Nanobody design against holo-[acyl-carrier-protein] synthase

The target was holo-[acyl-carrier-protein] synthase from Carboxydothermus.

Target sequence: MYSSGIDIVDVLRIKKLHERFGERFLHKIYTKGELEYAFSTKEPYLRLAARFAAKEAAAKALGTGIGKVNFKDIEVVLGTDGPELIFHGYAAKIFQEKGFTGKSLSLSHEKKVAVAICVMWRD

Starting nanobody, numbered sequentially along the chain: QVQLVESGGGLVQAGDSLRLSCAASGRTFSTGDLGWFRQAPGKERERVASIMVTFDLTDYADSVKGRFTISRDNAKRTLYLQMNTLKPEDTAVYYCAAKEYGGPPYWGQGTQVTVSS

Computed backbone of the complex, before any changes:
């Protein structure tokens, strides 16, 4: 059994949200680790957009959508072989309740867009 | 269709507080903004405060920061603007607005707020 989600995020949208709402946008959506990674470069918005897309893709794969799962409960971290997902709170609860035994994340981006795909499976 | 009806305007003195309400009916939005705008005689309509629907993130015009608070009650489908430490410069018609991302804005009829010195 497989479940998947995919999302495409406009980098400019993320930049405009940050300009409009400042730190409150960042802290509502991203963990400290995600912010540290994104802002370690002069152009953080590509990284922020990729994390945003990853969170939306994962929420789709969980079958809940964004309204019921907090964005910070879906965390993107850097693993040995690239980005990985860690679930917290309600996202972790749903992942376990649905019996999923594995998950995978792939990200891609260009100058203006970021794309994320999340695949989850169970035996 | 969205219908917006403002209430709570009136004549008050400088330093007073006033709370505006906006009752919403019809379609609900999952994206976009709810907000308060105002227009003084001879001036352009300006944003006062808004809430981004998805994350309940608020923003304010610089002229009202620290004095005005926007809030909402989803169960009553009502948007509020608490206006503290009112100044004569706050005198305007206040409009409730709703806008779905990528869609047209909806406006209420407005409620007059007049602040005398």
């Amino acid at each position: 059994m497989y479940s998947s989600g995919i999302d495409i995020v406009d980098v400019l949208r993320i930049k405009k949200l940050h300009e409009r709402f400042g730190e409150r946008f960042l802290h509502k959506i991203y963990t400290k680790g995600e912010l540290e990674y994104a802002f370690s470069t002069k152009e953080p918005y590509l990284r922020l957009a990729a994390r945003f897309a990853a969170k939306e893709a994962a929420a789709k794969a969980l079958g809940t959508g964004i309204g019921k799962v907090n964005f910070k409960d879906i965390e993107v971290v850097l693993g040995t072989d690239g980005p990985e997902l860690i679930f917290h709170g309600y996202a972790a609860k749903i992942f376990q309740e649905k019996g999923f035994t594995g998950k995978s994340l792939s990200l891609s981006h260009e100058k203006k867009v970021a794309v994320a795909i999340c695949v989850m499976w169970r035996d | 269709q969205v219908q917006l009806v403002e209430s709570g305007g009136g004549l008050v003195q400088a330093g007073d507080s006033l709370r505006l309400s906006c009752a919403a009916s019809g379609r609900t939005f999952s994206t976009g903004d709810l907000g308060w705008f105002r227009q003084a005689p001879g001036k352009e309509r300006e944003r006062v405060a808004s809430i981004m629907v998805t994350f309940d993130l608020t923003d304010y015009a610089d002229s009202v920061k620290g004095r005005f608070t926007i809030s909402r009650d989803n169960a009553k489908r009502t948007l509020y603007l608490q206006m503290n430490t009112l100044k004569p410069e706050d005198t305007a018609v206040y409009y409730c607005a709703a806008k779905e991302y990528g869609g047209p804005p909806y406006w209420g009829q407005g409620t007059q707020v007049t602040v005398s010195s």

All structures and outcomes here were predicted by a model, and none was tested in an experiment.

The first mutant was L57T, at a CDR2 leucine of the binder that lay against target F21, R24 and F25. Computed binding went down sharply. The mutant could not be placed reliably on the target, probably because a short, polar threonine could not cover the aromatic patch.

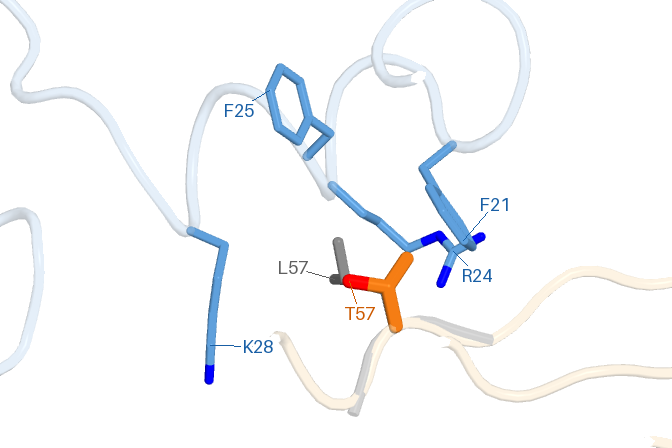
L57T laid onto the earlier pose, with the old side chain gray, the new one orange and target F21, R24, F25 and K28 blue. Throughout, dashed lines are the polar contacts of just the one model drawn; the text counts only contacts that most of the models share.

L57F+D59Y changed the same leucine along with binder D59, which formed a salt bridge with target R20 and touched F21. This was a far poorer predicted binder than the starting design. No dependable binding geometry emerged. Crowding at position 57 or loss of the charge pair could have been responsible, but the effects were not separated.

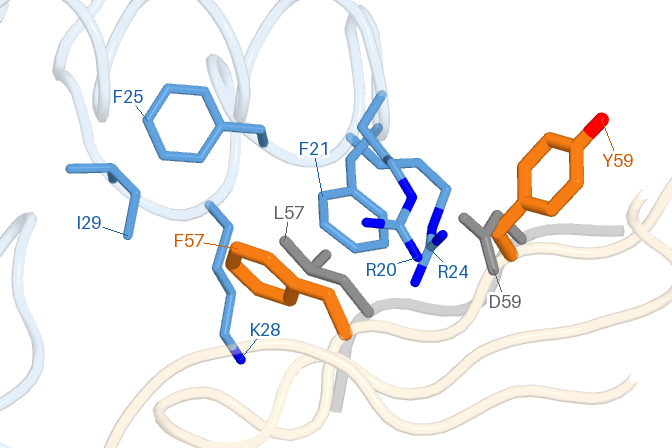
L57F+D59Y with target R20, F21, R24, F25, K28 and I29.

S50R replaced a CDR2 serine that hydrogen-bonded to target R20. The modelled interface deteriorated severely, and the binder's placement became uncertain. A long, positive side chain beside R20 likely brought both crowding and repulsion.

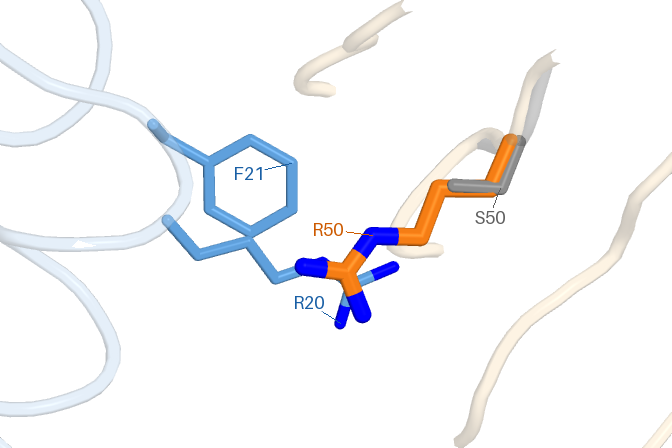
S50R laid onto the earlier pose, beside target R20 and F21.

M52I altered the CDR2 methionine resting on target L17 and F21. The mutant was predicted to bind more tightly and became the current lead. Isoleucine kept both partners, while binder T54 reached target F71 and binder F55 traded target K28 for L17 and F25. The stiffer, branched side chain may have helped seat the loop on this hydrophobic surface.

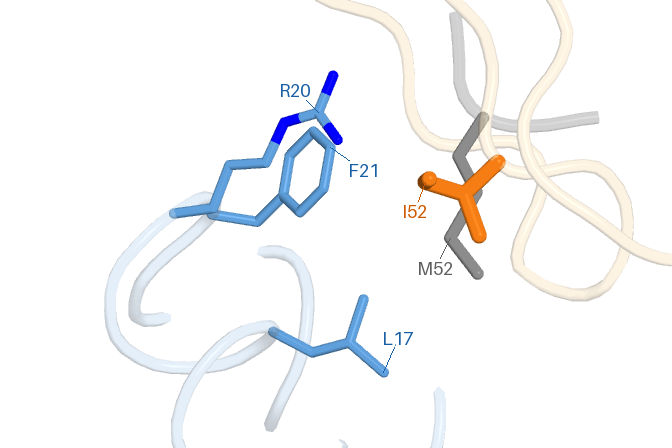
M52I with target L17, R20 and F21.

D59E lengthened the binder's aspartate that paired with target R20. Computed binding was essentially unchanged, and D59 was kept. Glutamate preserved the salt bridge and added packing against target R20 and F21, suggesting that charge mattered more here than length.

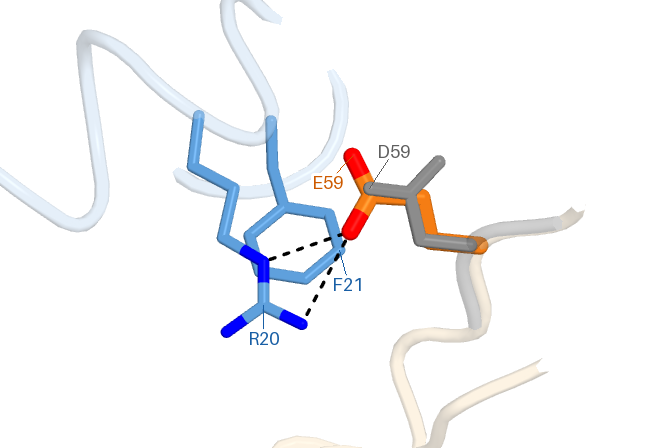
D59E beside target R20 and F21.

F55V removed a CDR2 ring that contacted target L17, F25, I29, F52 and F71. The modelled interface improved greatly, making this the current lead. Valine retained those partners except F71 and gained a backbone hydrogen bond to target K28. Binder D56 also engaged K28, through a salt bridge and a backbone hydrogen bond, and binder T54 left target F71 to hydrogen-bond with R13. The smaller side chain probably let the loop settle closer, outweighing a lost salt bridge between binder D33 and target R20.

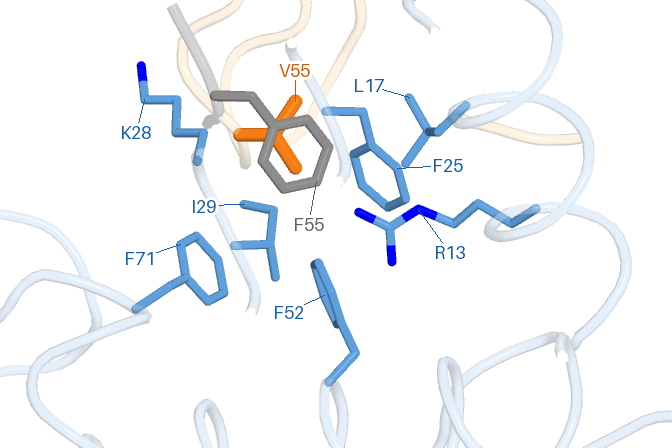
F55V among target R13, L17, F25, K28, I29, F52 and F71.

L57E put a charge in place of the binder's leucine, which now touched target F21, R24, F25 and K28. Predicted binding was much weaker, with no trustworthy pose. Despite the basic residues nearby, burying a carboxylate against the aromatic rings was probably too costly.

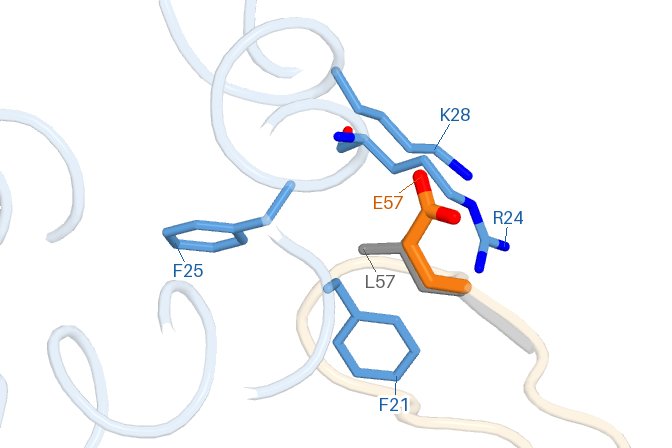
L57E laid onto the earlier pose, with target F21, R24, F25 and K28.

S50Y exchanged the binder's serine, still hydrogen-bonded to target R20, for an aromatic residue. Computed binding went down. Tyrosine made no persistent contact with the target, presumably because its hydroxyl sat too far out to take over the serine's role.

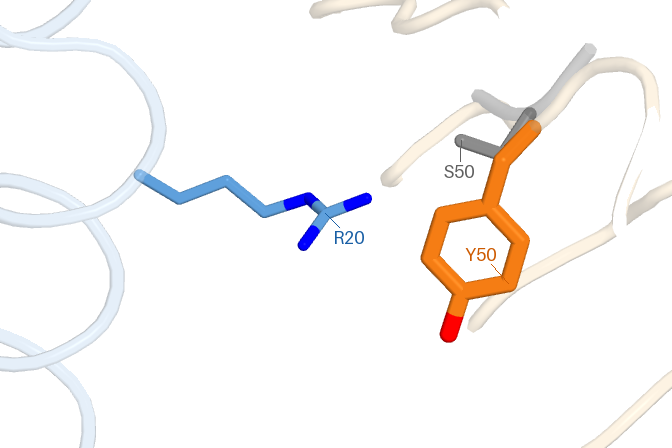
S50Y beside target R20.

L57M+Y101I changed the binder's leucine on target F21, R24, F25 and K28, together with a CDR3 tyrosine that lay against target D10 and R13 and hydrogen-bonded to the R13 backbone. The result was a poorer predicted binder. Methionine kept the leucine's partners, whereas I101 only grazed R13. That pointed to the missing tyrosine, although a cost from methionine could not be excluded.

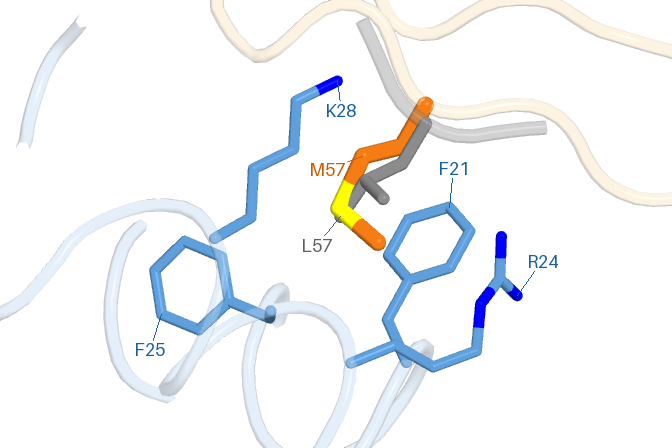
L57M with target F21, R24, F25 and K28.

I52L moved the branch point of the binder side chain touching target L17 and F21. The modelled interface deteriorated. Leucine held the same partners and binder D33 regained its salt bridge to target R20, but binder V55 lost contact with target L17. Branching next to the backbone may have positioned the neighbouring loop better.

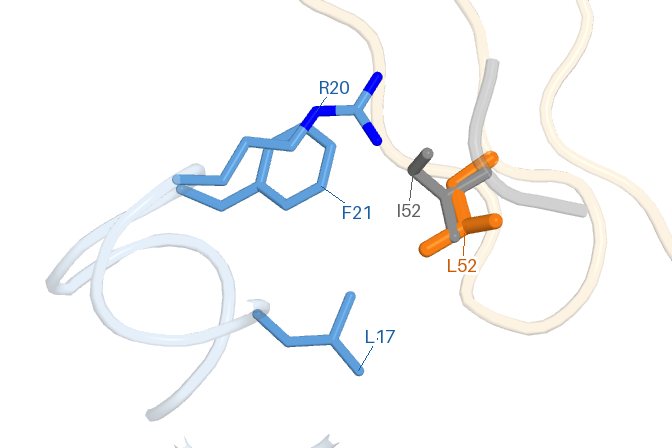
I52L with target L17, R20 and F21.

T54I+T58S replaced two CDR2 threonines: T54 hydrogen-bonded to target R13, and T58 made a backbone hydrogen bond to target R24. Computed binding went up, and both edits entered the current lead. I54 rested against target R13 and F52, while S58 preserved the backbone bond. The added packing was a plausible cause, though neither edit was tried alone.

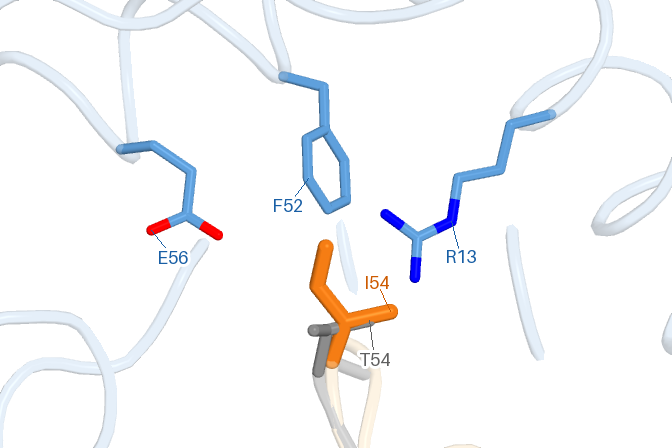
T54I with target R13, F52 and E56.

V55M lengthened the binder residue that sat among target L17, F25, I29 and F52 and made a backbone hydrogen bond to K28. The mutant was predicted to bind far more weakly. Methionine kept the hydrophobic partners but lost the K28 bond. Binder I54 shifted from target R13 and F52 to I66, and binder I52 lost contact with target R20, although binder D33 paired with that arginine again. As with phenylalanine, extra bulk at position 55 seemed to displace the loop.

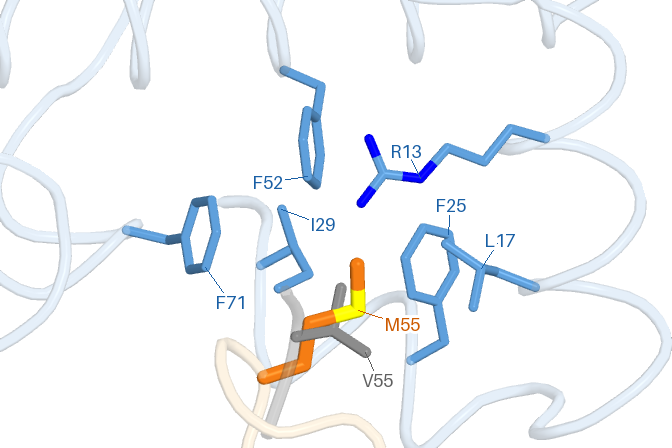
V55M among target R13, L17, F25, I29, F52 and F71.

Y101V shortened the CDR3 tyrosine, which at this stage touched target D10 and R13 and hydrogen-bonded to D10. Computed binding fell. Valine scarcely reached R13, and binder I54 also lost its contact with that residue. A small aliphatic side chain apparently could not span the gap that the ring had filled.

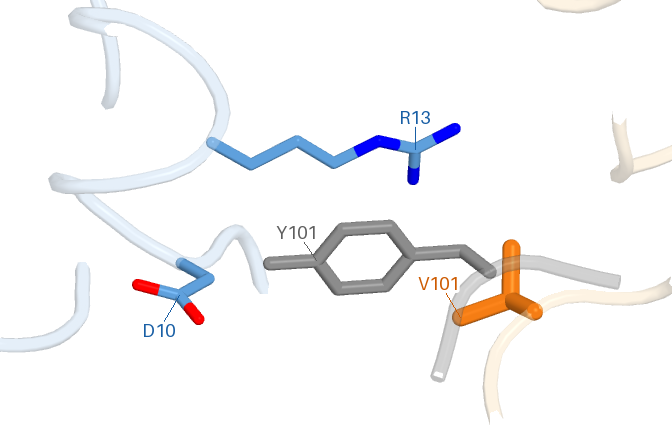
Y101V beside target D10 and R13.

Y101F+G103E removed the hydroxyl of the same tyrosine, next to target D10, and replaced a CDR3 glycine that had no lasting target contact. The pair gave a poorer predicted binder. F101 lay against target D10, L12 and R13 without the hydrogen bond, and E103 found no stable partner. Binder T31 gained a backbone hydrogen bond to target R13, and binder I52 gained contact with target L17. The lost hydroxyl or an effect of glutamate on the loop may have outweighed these gains, but the contacts did not settle which.

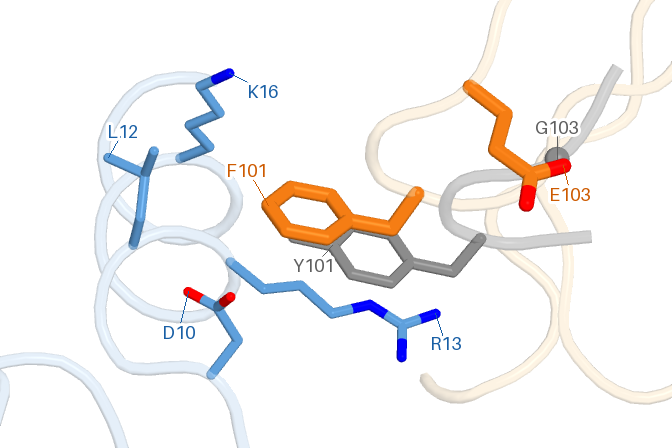
Y101F+G103E with target D10, L12, R13 and K16.

S30D+Y101F combined that tyrosine edit with one at a CDR1 serine that did not consistently touch the target. Computed binding stayed about level, and neither edit was kept. D30 remained unengaged, while F101 touched target D10, L12, R13 and K16. Target R13 gained a backbone hydrogen bond with binder T31 and a salt bridge with binder D33, and binder I52 again reached target L17. Phenylalanine thus looked tolerable, casting suspicion on G103E in the previous mutant, although compensation by S30D remained possible.

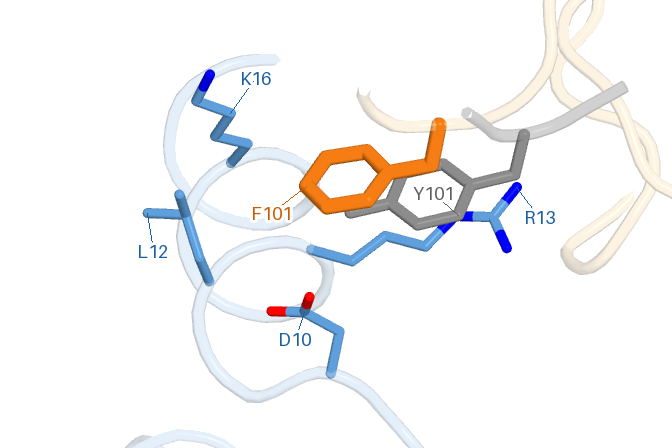
Y101F with target D10, L12, R13 and K16.

I54D introduced an acid where the binder's isoleucine leaned on target R13 and F52. The modelled interface improved, and the mutant became the current lead. D54 formed a salt bridge with R13, which probably outweighed its closeness to the negative target E56. Binder D33 recovered its salt bridge to target R20, and binder I52 moved from R20 to target L17. Meanwhile, binder V55 lost contact with target F25, and binder Y101 lost its hydrogen bond to target D10.

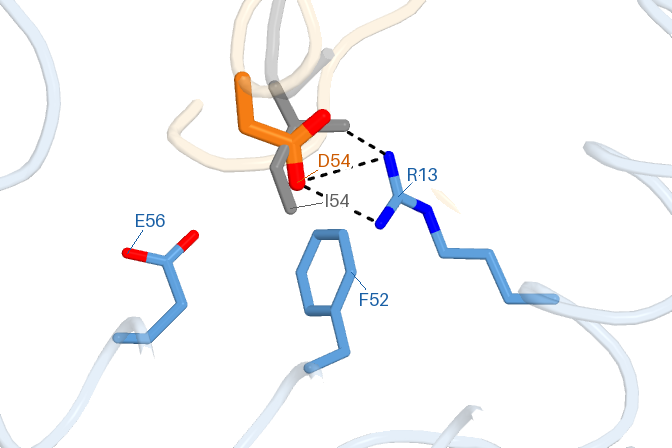
I54D with target R13, F52 and E56.

D54F swapped that aspartate, paired with target R13 and close to E56, for an aromatic ring. The mutant was predicted to bind more weakly. F54 contacted target R13, L17 and F52, and the surrounding changes seen with I54D were reversed, so binder D33 lost its bridge to target R20. Added hydrophobic contact apparently did not make up for the missing salt bridges.

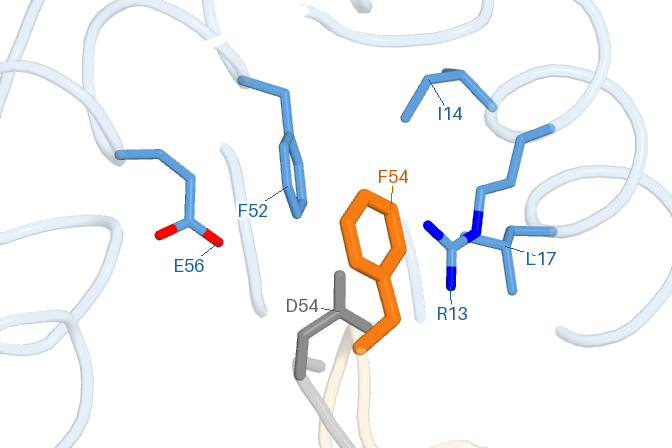
D54F among target R13, I14, L17, F52 and E56.

The best design overall carried M52I+T54D+F55V+T58S relative to the start. It was a far better predicted binder than the starting nanobody, and its interface was modelled with confidence.

Final sequence: QVQLVESGGGLVQAGDSLRLSCAASGRTFSTGDLGWFRQAPGKERERVASIIVDVDLSDYADSVKGRFTISRDNAKRTLYLQMNTLKPEDTAVYYCAAKEYGGPPYWGQGTQVTVSS

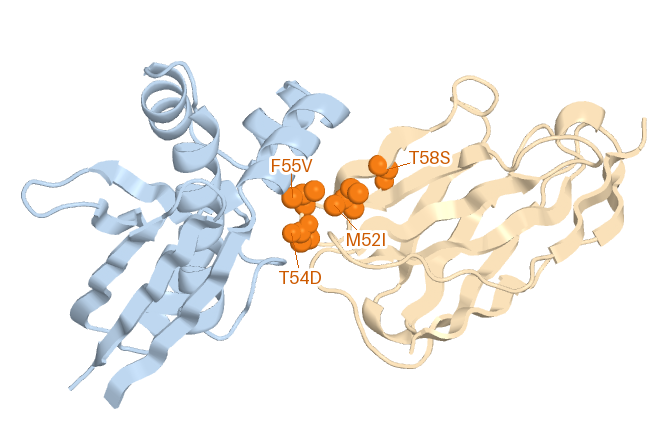
The whole final complex, with the target pale blue, the binder pale orange and the side chains that differ from the start as orange spheres.

The predictions favored a binder whose CDR2 fitted closely against the target's helical patch of L17, F21, F25, I29 and F52. This called for aliphatic side chains of particular shapes: isoleucine at binder position 52, leucine at 57 and above all a compact valine at 55. With that valine, the loop made backbone hydrogen bonds to target K28 as well as the one from position 58 to target R24.

Around this core, the predictions favored acids facing the target's basic residues: binder D54 with target R13, D56 with K28, and D33 and D59 with R20. Glutamate served about equally at 59, while positions 33 and 56 were never varied. A small serine at binder position 50 suited target R20, and an aromatic ring at 101 covered target D10 and R13. The changes to avoid in the binder were bulky residues at 50 or 55, methionine or leucine at 52, polar or acidic residues at 57, small aliphatic residues at 101, and trading the charge at 54 for more hydrophobic contact.